# Fitting an antibody to an exposed strand of RaiA

How can an antibody grip a surface that mixes exposed backbone, hydrophobic side chains and charges of both signs? That is the problem posed by this site on the ribosome-associated translation inhibitor RaiA from a Patescibacteria bacterium, where a strand runs into a proline-containing loop beside a helix. All structures and binding outcomes here are predictions from computed interfaces, not measurements.

Target sequence: MKITLYSKTGPLPPEVEDYTRKKVNHLEHYLENGFISARIELEEDTSEHGGEKFRAEATIFMAGGELRAEAKATEYYEAVDKMMPKLKKQLEKYKAKKQENRK

Starting antibody Fv: VH: EVQLVESGGALVQPGRSLRLSCAASGFTFNSFNMHWVRQAPGKGLEWVSGINDRGRILGYADSVKGRFTISRDNAKNSLYLQVNSLRAEDTALYYCVKRGWYLDFSTNEWVLNNYWGQGTLVTVSS VL: DIVMTQFPLSLPVTPGEPASISCRSSQSLVNKSGANMLDWYLQKPGQSPQLLIYLASNRHSGVPDRFSGSGSGTDFTLKISRVEAEDVGVYYCMQSLKLLTFGQGTRLEIK

A model of the two together, with the target as the first chain:
């Protein structure tokens, strides 16, 4: 699976990139044929004062569509952790719809 | 293929206004921060302004604060610079710049994704 | 505000000889990840600037290996091991830690 991690402001801390890589790689076990690639973006919004300034976003490119999830949190790990179940739920919806449409 | 095409530059009198545009294609425009950089004839590069992917302004150079306004329209894949109260020192070639970073998992290295347009010329002369 | 200072501002070079350009910042360019947020650009006559080096030492794709970047914190150097005629132009360093700031440029010319 081709997974690309993006940042708008520069290299992320190594521990954050390692954590994200591990979490997204576990998702590969739930993916099937028709998977093309994944785009993961992590961002700290330095203009945000207090509250949830960290954002994680994933887009999974599938045959016949794309799946997208994002989450905000007070730290990167939490943003990634909140994003992953949303993305998995999107994948389950895609699989159910694909099975319904098979002849 | 990535393309950034600037337009709207012209010869104008001091105190006038122009709207510069940059049309983007060949990439997901709303995933990148965008910048304007200018270069006066025979001079160096000067950053003018930047804007994040959601339309939040990153800042302005002191030389243009209060006179210039950066904006973007993600539905039209376009970046704009409203240049008001133009002065002779604003005479320059104005570049549209795309900038972002990605981690190459095969090398485990961050890579800069950077692209410059060809520029649009603003000449301010009495 | 971060001030970027380049030297020399003019650099005449005999073809085949090495060249060295220095860039100094008024404050450290190391980000939270430990990366040096410093680019080098070449602007050839009549062209848009093109990226040569990012993160102080990483060559951009397609840049010949005679170009190398080094340094950290506040002091950075671009070296050309053997100058060729196609290397003529103006070299800029640029910091990207806090917004973007360019050095004044170094004009490299063939003697």

Numbering is sequential along each chain. HC and LC mark the antibody's heavy and light chains, and residues without either prefix belong to the target. Each step mutates the template, the best design so far.

## Step 1: LC Asn31His

LC Asn31, in CDR-L1, hydrogen-bonds to the backbone of Pro11. Can histidine take its place?

The mutation is predicted to weaken binding and is dropped. No reliable pose emerges, but the larger ring may fit poorly against the target loop.

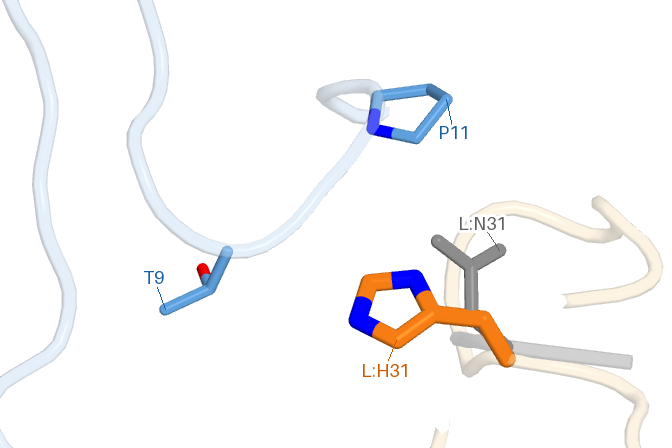
LC Asn31His near Thr9 and Pro11, with the old side chain gray, the new one orange and target residues blue. Dashes in these pictures mark polar contacts in a single prediction; the discussion ignores those that don't recur across predictions.

## Step 2: HC Phe105Leu

HC Phe105, in CDR-H3, rests against Ile3, Leu5 and Arg21. What happens without its ring?

Predicted affinity is about the same, so the template stands. Leucine touches only Ile3, and HC Asn108 loses its hydrogen bond to Arg21, suggesting that the lost contacts contribute little.

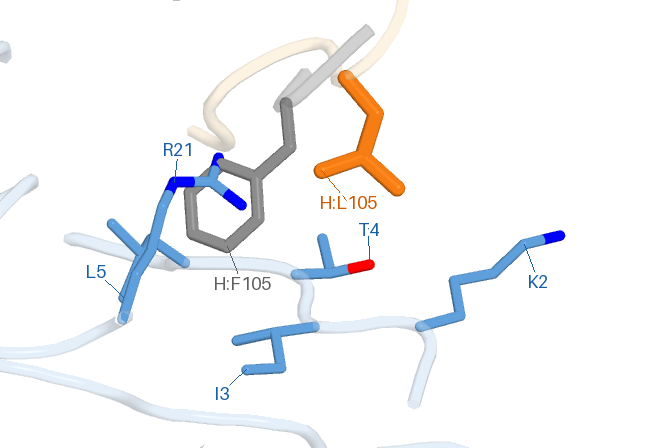
HC Phe105Leu beside Ile3, Leu5 and Arg21.

## Step 3: HC Trp110Asn

HC Trp110, in CDR-H3, contacts Leu5, Tyr6, Ser7, Pro11 and Leu12 and hydrogen-bonds to Glu17. Will a small amide serve?

The modelled interface deteriorates, and tryptophan stays. The new pose is uncertain. Asparagine can donate a hydrogen bond, but probably cannot fill the space between strand, loop and helix as the indole does.

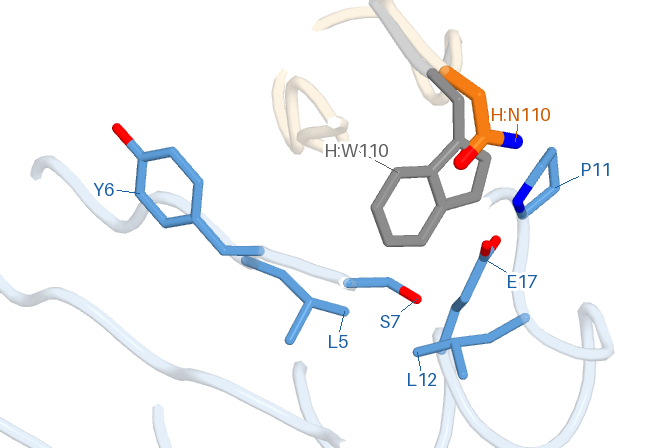
HC Trp110Asn among Leu5, Ser7, Pro11, Leu12 and Glu17.

## Step 4: HC Leu103Trp

HC Leu103, in CDR-H3, pairs its backbone with Leu5 and lies against Leu5 and Glu17. How does tryptophan fare here?

It is predicted to destabilize the complex and is discarded. With no dependable pose to inspect, a plausible explanation is that its bulk crowds the helix and disturbs the backbone pairing.

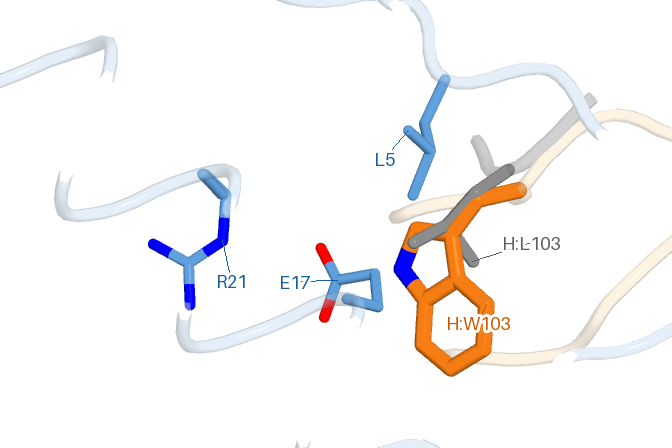
HC Leu103Trp near Leu5, Glu17 and Arg21.

## Step 5: HC Trp101Tyr

HC Trp101, in CDR-H3, forms a backbone hydrogen bond with Ser7 and covers Ser7, Thr9, Gly10 and Pro11. What does a smaller aromatic do?

Predicted affinity increases, and this becomes the template. Tyrosine keeps the backbone bond and the loop contacts, though it no longer packs against Ser7. HC Trp110 leaves Tyr6, while HC Phe105 gains a backbone bond with Ile3. The smaller ring may let CDR-H3 settle better along the strand.

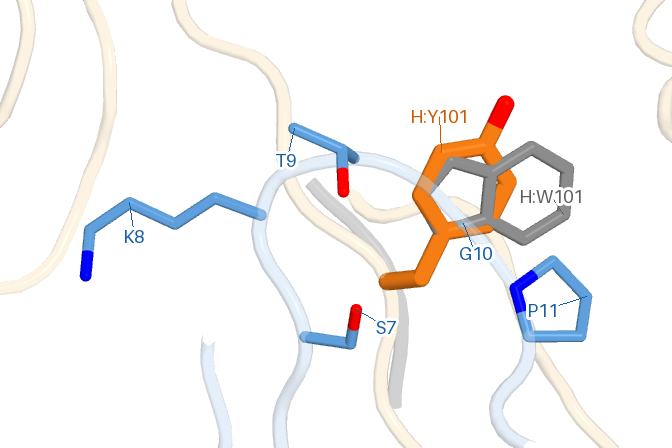
HC Trp101Tyr beside Ser7, Thr9, Gly10 and Pro11.

## Step 6: HC Asn33Leu

HC Asn33, in CDR-H1, sits against Lys8. How does a nonpolar side chain compare?

The modelled interaction gets stronger, and leucine is carried forward. It also touches Lys8, and probably suits the lysine's hydrocarbon stem better than an amide does. HC Asp53 is no longer close to the like charge of Glu41, although the backbone bond between HC Phe105 and Ile3 disappears.

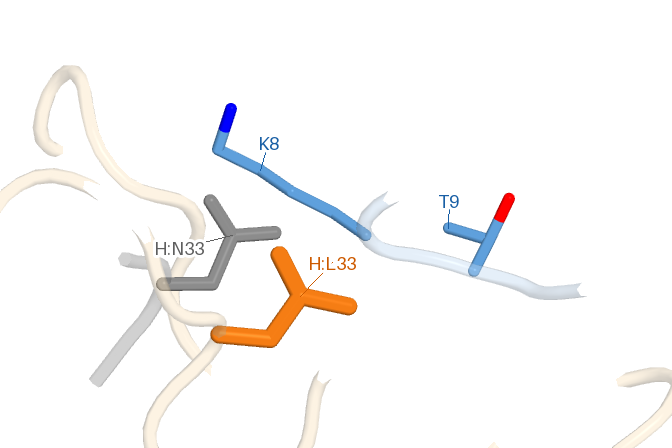
HC Asn33Leu next to Lys8 and Thr9.

## Step 7: HC Asn30Glu

HC Asn30, in CDR-H1, only grazes Lys8. Does a negative charge make a difference?

Predicted binding is essentially unchanged, and the mutation is not kept. Glutamate likewise only brushes Lys8, apparently too peripheral to form a salt bridge.

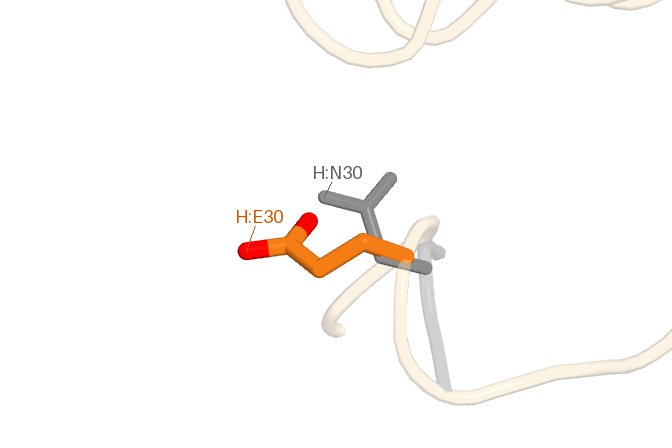
HC Asn30Glu, with no target residue near enough to be drawn.

## Step 8: HC Asn52Asp

HC Asn52, in CDR-H2, has no consistent target contact. What follows when its amide becomes a carboxylate?

The mutation is predicted to strengthen binding and joins the template. The contacts do not explain why: the aspartate lies near Glu43, HC Asp53 again approaches Glu41, and LC Ser33 loses a hydrogen bond to the Leu12 backbone.

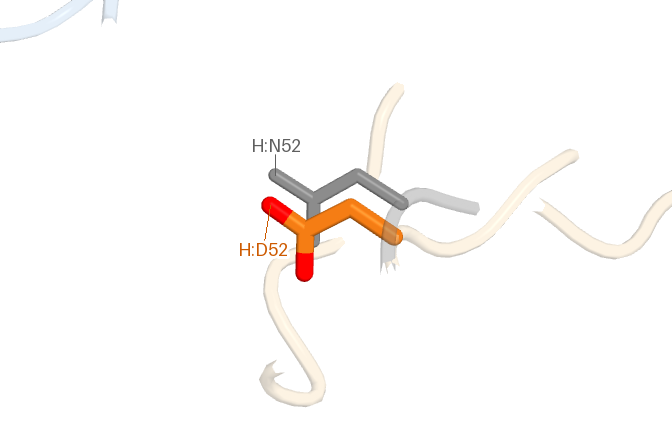
HC Asn52Asp, with no target residue within drawing range.

## Step 9: HC Leu103Ala

HC Leu103 still touches Leu5 and Glu17 and pairs with the Leu5 backbone. What if it shrinks to alanine?

The modelled interface holds steady, and leucine remains. Alanine loses the side-chain packing but keeps the backbone bond, while HC Phe105 picks up Thr4. Together with step 4, this suggests that the position needs backbone pairing and limited bulk.

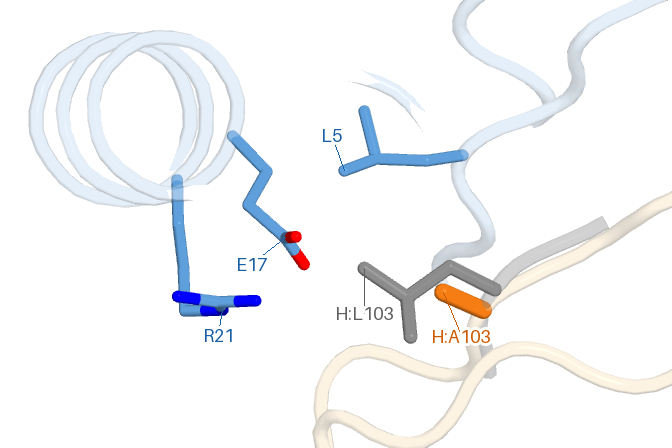
HC Leu103Ala near Leu5, Glu17 and Arg21.

## Step 10: HC Asp53Gln

HC Asp53, in CDR-H2, packs and forms a salt bridge with Lys8, but lies near Glu41 and Glu43. What is the effect of a neutral amide?

Predicted affinity hardly moves, so aspartate stays. Glutamine hydrogen-bonds to Glu41, HC Ser31 engages Arg39 and HC Asp52 meets Lys8, while HC Arg54 leaves Arg55 and HC Tyr101 leaves Thr9. These contact changes and the relief of repulsion may offset the lost salt bridge.

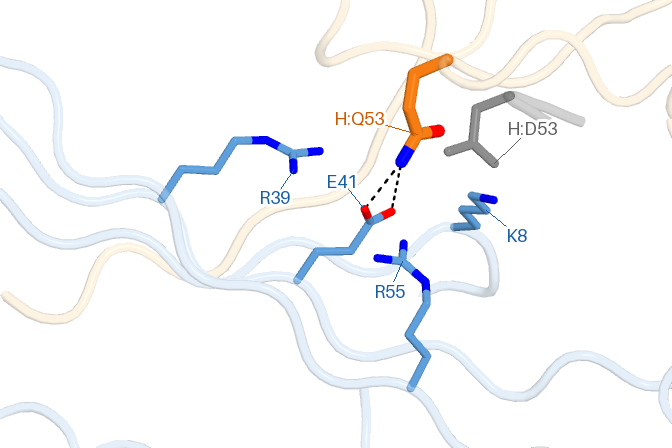
HC Asp53Gln among Lys8, Arg39, Glu41 and Arg55.

## Step 11: HC Phe29Asp

HC Phe29, in CDR-H1, makes no lasting contact with the target. Does swapping it for aspartate matter?

The swap is predicted to stabilize the complex and is adopted. Aspartate only skims Tyr6 and Arg39, but the HC Thr28 backbone now hydrogen-bonds to Arg39, and HC Ser31 packs against Tyr6 and bonds to Glu41. HC Arg54 loses a salt bridge with Glu70. Phenylalanine here usually tucks into the antibody, so removing it may free CDR-H1 to approach the target.

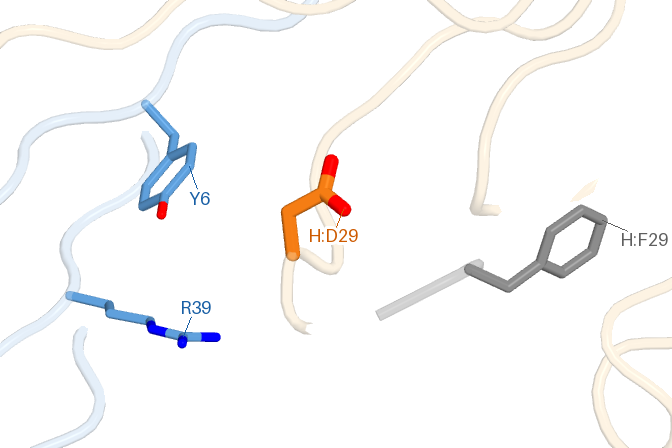
HC Phe29Asp near Tyr6 and Arg39, with the old binder laid onto the new pose.

## Step 12: HC Asp52Asn

In the current template, HC Asp52 forms a salt bridge with Lys8. What does restoring asparagine do?

The modelled interaction is about as strong as before, and the template is retained. Asparagine makes only faint contact with Glu43. Among other shifts, HC Asp53 packs against Lys8 and HC Arg56 loses its bridge to Glu43. The benefit in step 8 may therefore depend on the surrounding residues.

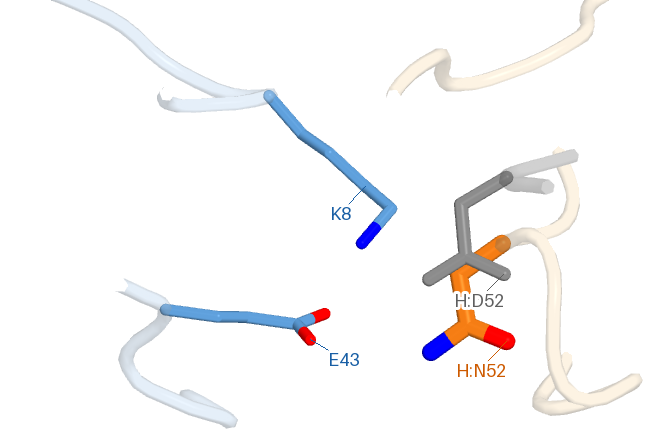
HC Asp52Asn near Lys8 and Glu43.

## Step 13: HC Arg56Lys

HC Arg56, in CDR-H2, forms salt bridges with Glu43 and Asp45 and touches the latter, but sits near the positive Lys8 and Arg55. Is lysine equivalent?

Predicted binding stays level, and arginine is kept. Lysine bridges only to Asp45 but avoids the like charges, so attraction and repulsion may fall together.

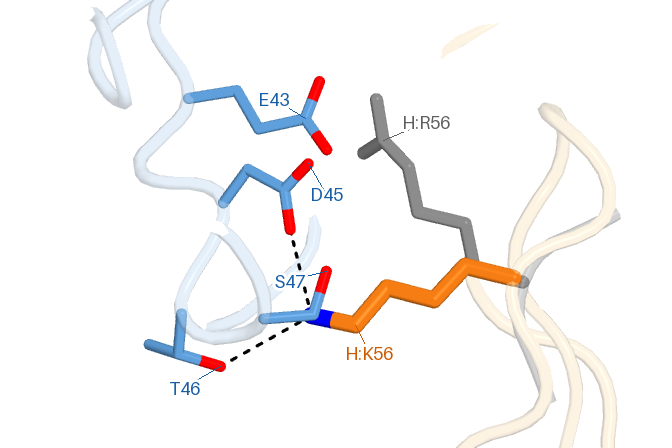
HC Arg56Lys beside Glu43 and Asp45.

## Step 14: HC Asp29Pro

HC Asp29 lightly touches Tyr6 and Arg39. How does proline compare?

Predicted affinity is little changed, leaving aspartate in place. Proline packs against both residues, while HC Thr28 loses its backbone bond to Arg39. The gain in step 11 thus seems to owe more to removing phenylalanine than to adding charge.

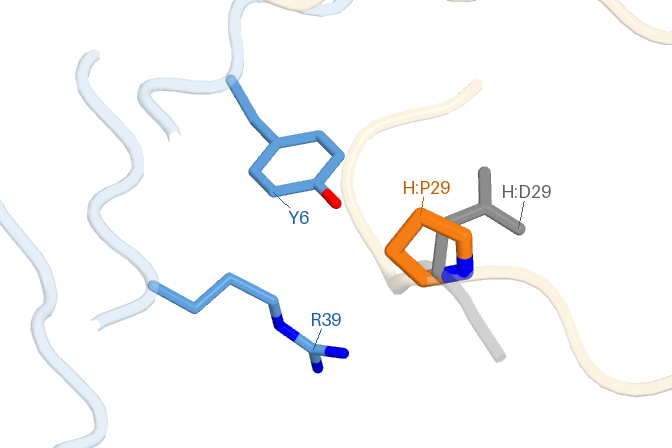
HC Asp29Pro next to Tyr6 and Arg39.

## Step 15: HC Asn108Thr

HC Asn108, in CDR-H3, hydrogen-bonds to Arg21. What does threonine change?

The modelled interface is comparable, and the template stands. Threonine has no steady target contact, HC Trp110 stops packing against Glu17, and HC Asp29 settles against Tyr6. As in step 2, the Arg21 bond looks dispensable, perhaps because water can replace it.

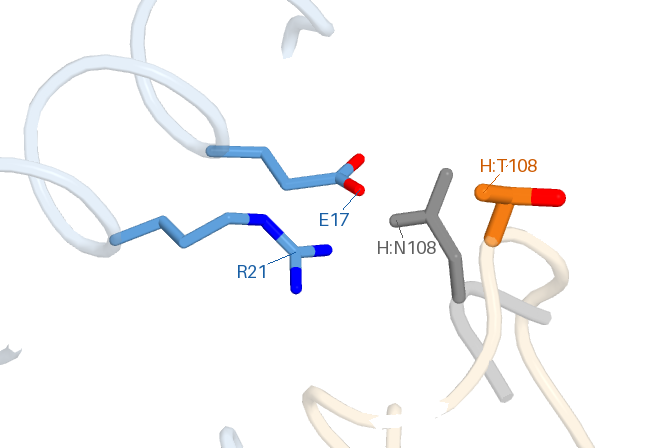
HC Asn108Thr near Glu17 and Arg21.

## Step 16: HC Thr28Gln

HC Thr28, in CDR-H1, hydrogen-bonds to Arg39 through both backbone and side chain. What happens with a longer polar residue?

No clear change in binding is predicted, so threonine stays. Glutamine makes no regular contact, but HC Ser31 gains a hydrogen bond to the Lys8 backbone. CDR-H1 appears able to trade one polar contact for another.

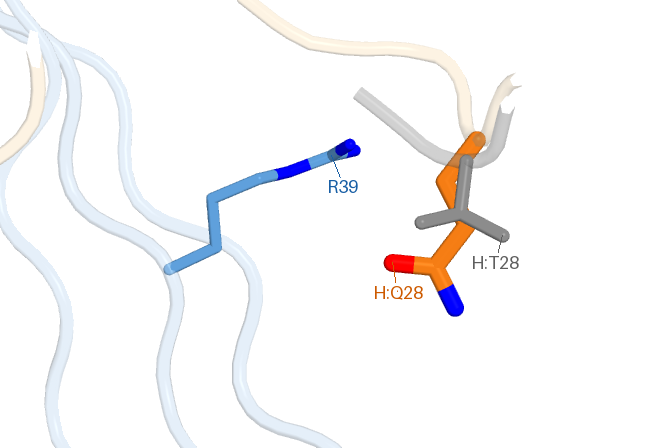
HC Thr28Gln near Arg39.

## Step 17: HC Phe105Val

HC Phe105 again pairs with the Ile3 backbone and rests against Ile3, Leu5 and Arg21. How does valine fare?

The predicted stability of the complex is about the same, and phenylalanine remains. Valine only brushes Lys2, Ile3 and Thr4. Possible compensation comes from HC Arg54 bridging to Glu57 and Glu70 and HC Trp110 regaining Tyr6. As with leucine, the ring seems optional.

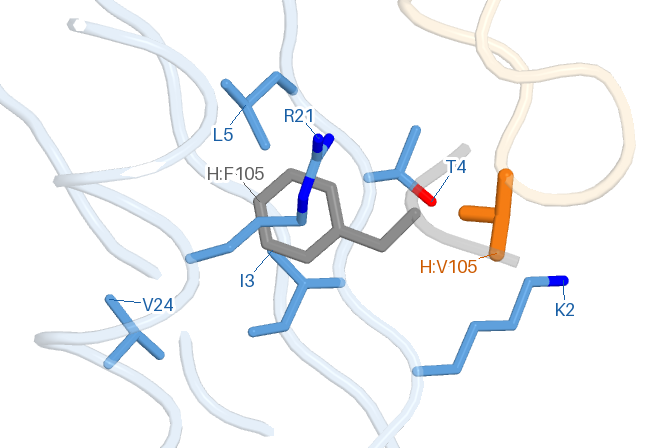
HC Phe105Val near Lys2, Ile3, Thr4, Leu5 and Arg21.

## The resulting design

The best design carries HC Phe29Asp + Asn33Leu + Asn52Asp + Trp101Tyr. It is predicted to bind far better than the starting antibody, with a confidently modelled interface.

Final sequence: VH: EVQLVESGGALVQPGRSLRLSCAASGFTDNSFLMHWVRQAPGKGLEWVSGIDDRGRILGYADSVKGRFTISRDNAKNSLYLQVNSLRAEDTALYYCVKRGYYLDFSTNEWVLNNYWGQGTLVTVSS VL: DIVMTQFPLSLPVTPGEPASISCRSSQSLVNKSGANMLDWYLQKPGQSPQLLIYLASNRHSGVPDRFSGSGSGTDFTLKISRVEAEDVGVYYCMQSLKLLTFGQGTRLEIK

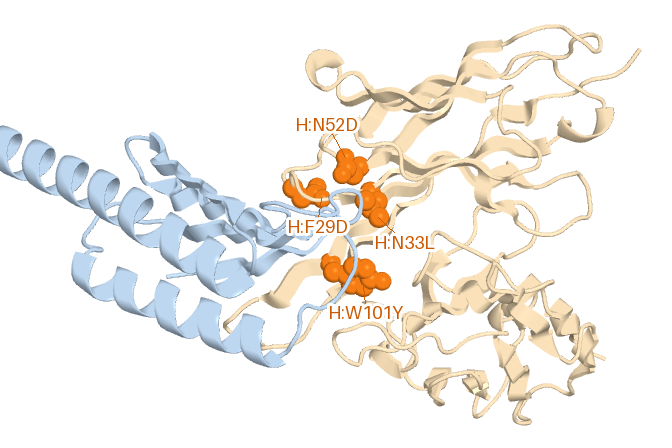
The final complex, with the target pale blue, the binder pale orange and side chains that differ from the start shown as orange spheres.

## What this target wants

The predictions favor a CDR-H3 that runs along the exposed strand, with the backbones of HC 101 and HC 103 pairing with Ser7 and Leu5. Side-chain size matters around that pairing: tryptophan at HC 110 spans strand, loop and helix, tyrosine is preferred to tryptophan at HC 101, and leucine or alanine suits HC 103. The light chain cups Pro11, with asparagine preferred to histidine at LC 31.

Around Lys8, the models favor leucine at HC 33 with acidic residues nearby, though the charge at either HC 52 or HC 53 can be removed singly. Either arginine or lysine at HC 56 meets Asp45. At HC 29, aspartate or proline is preferred to phenylalanine, while HC 28, 30, 105 and 108 tolerate the substitutions tried.

The predictions argue against extra bulk at HC 103 or LC 31, and against a small polar residue at HC 110. They also give little reason to chase individual peripheral hydrogen bonds or salt bridges, which come and go with little effect on predicted affinity.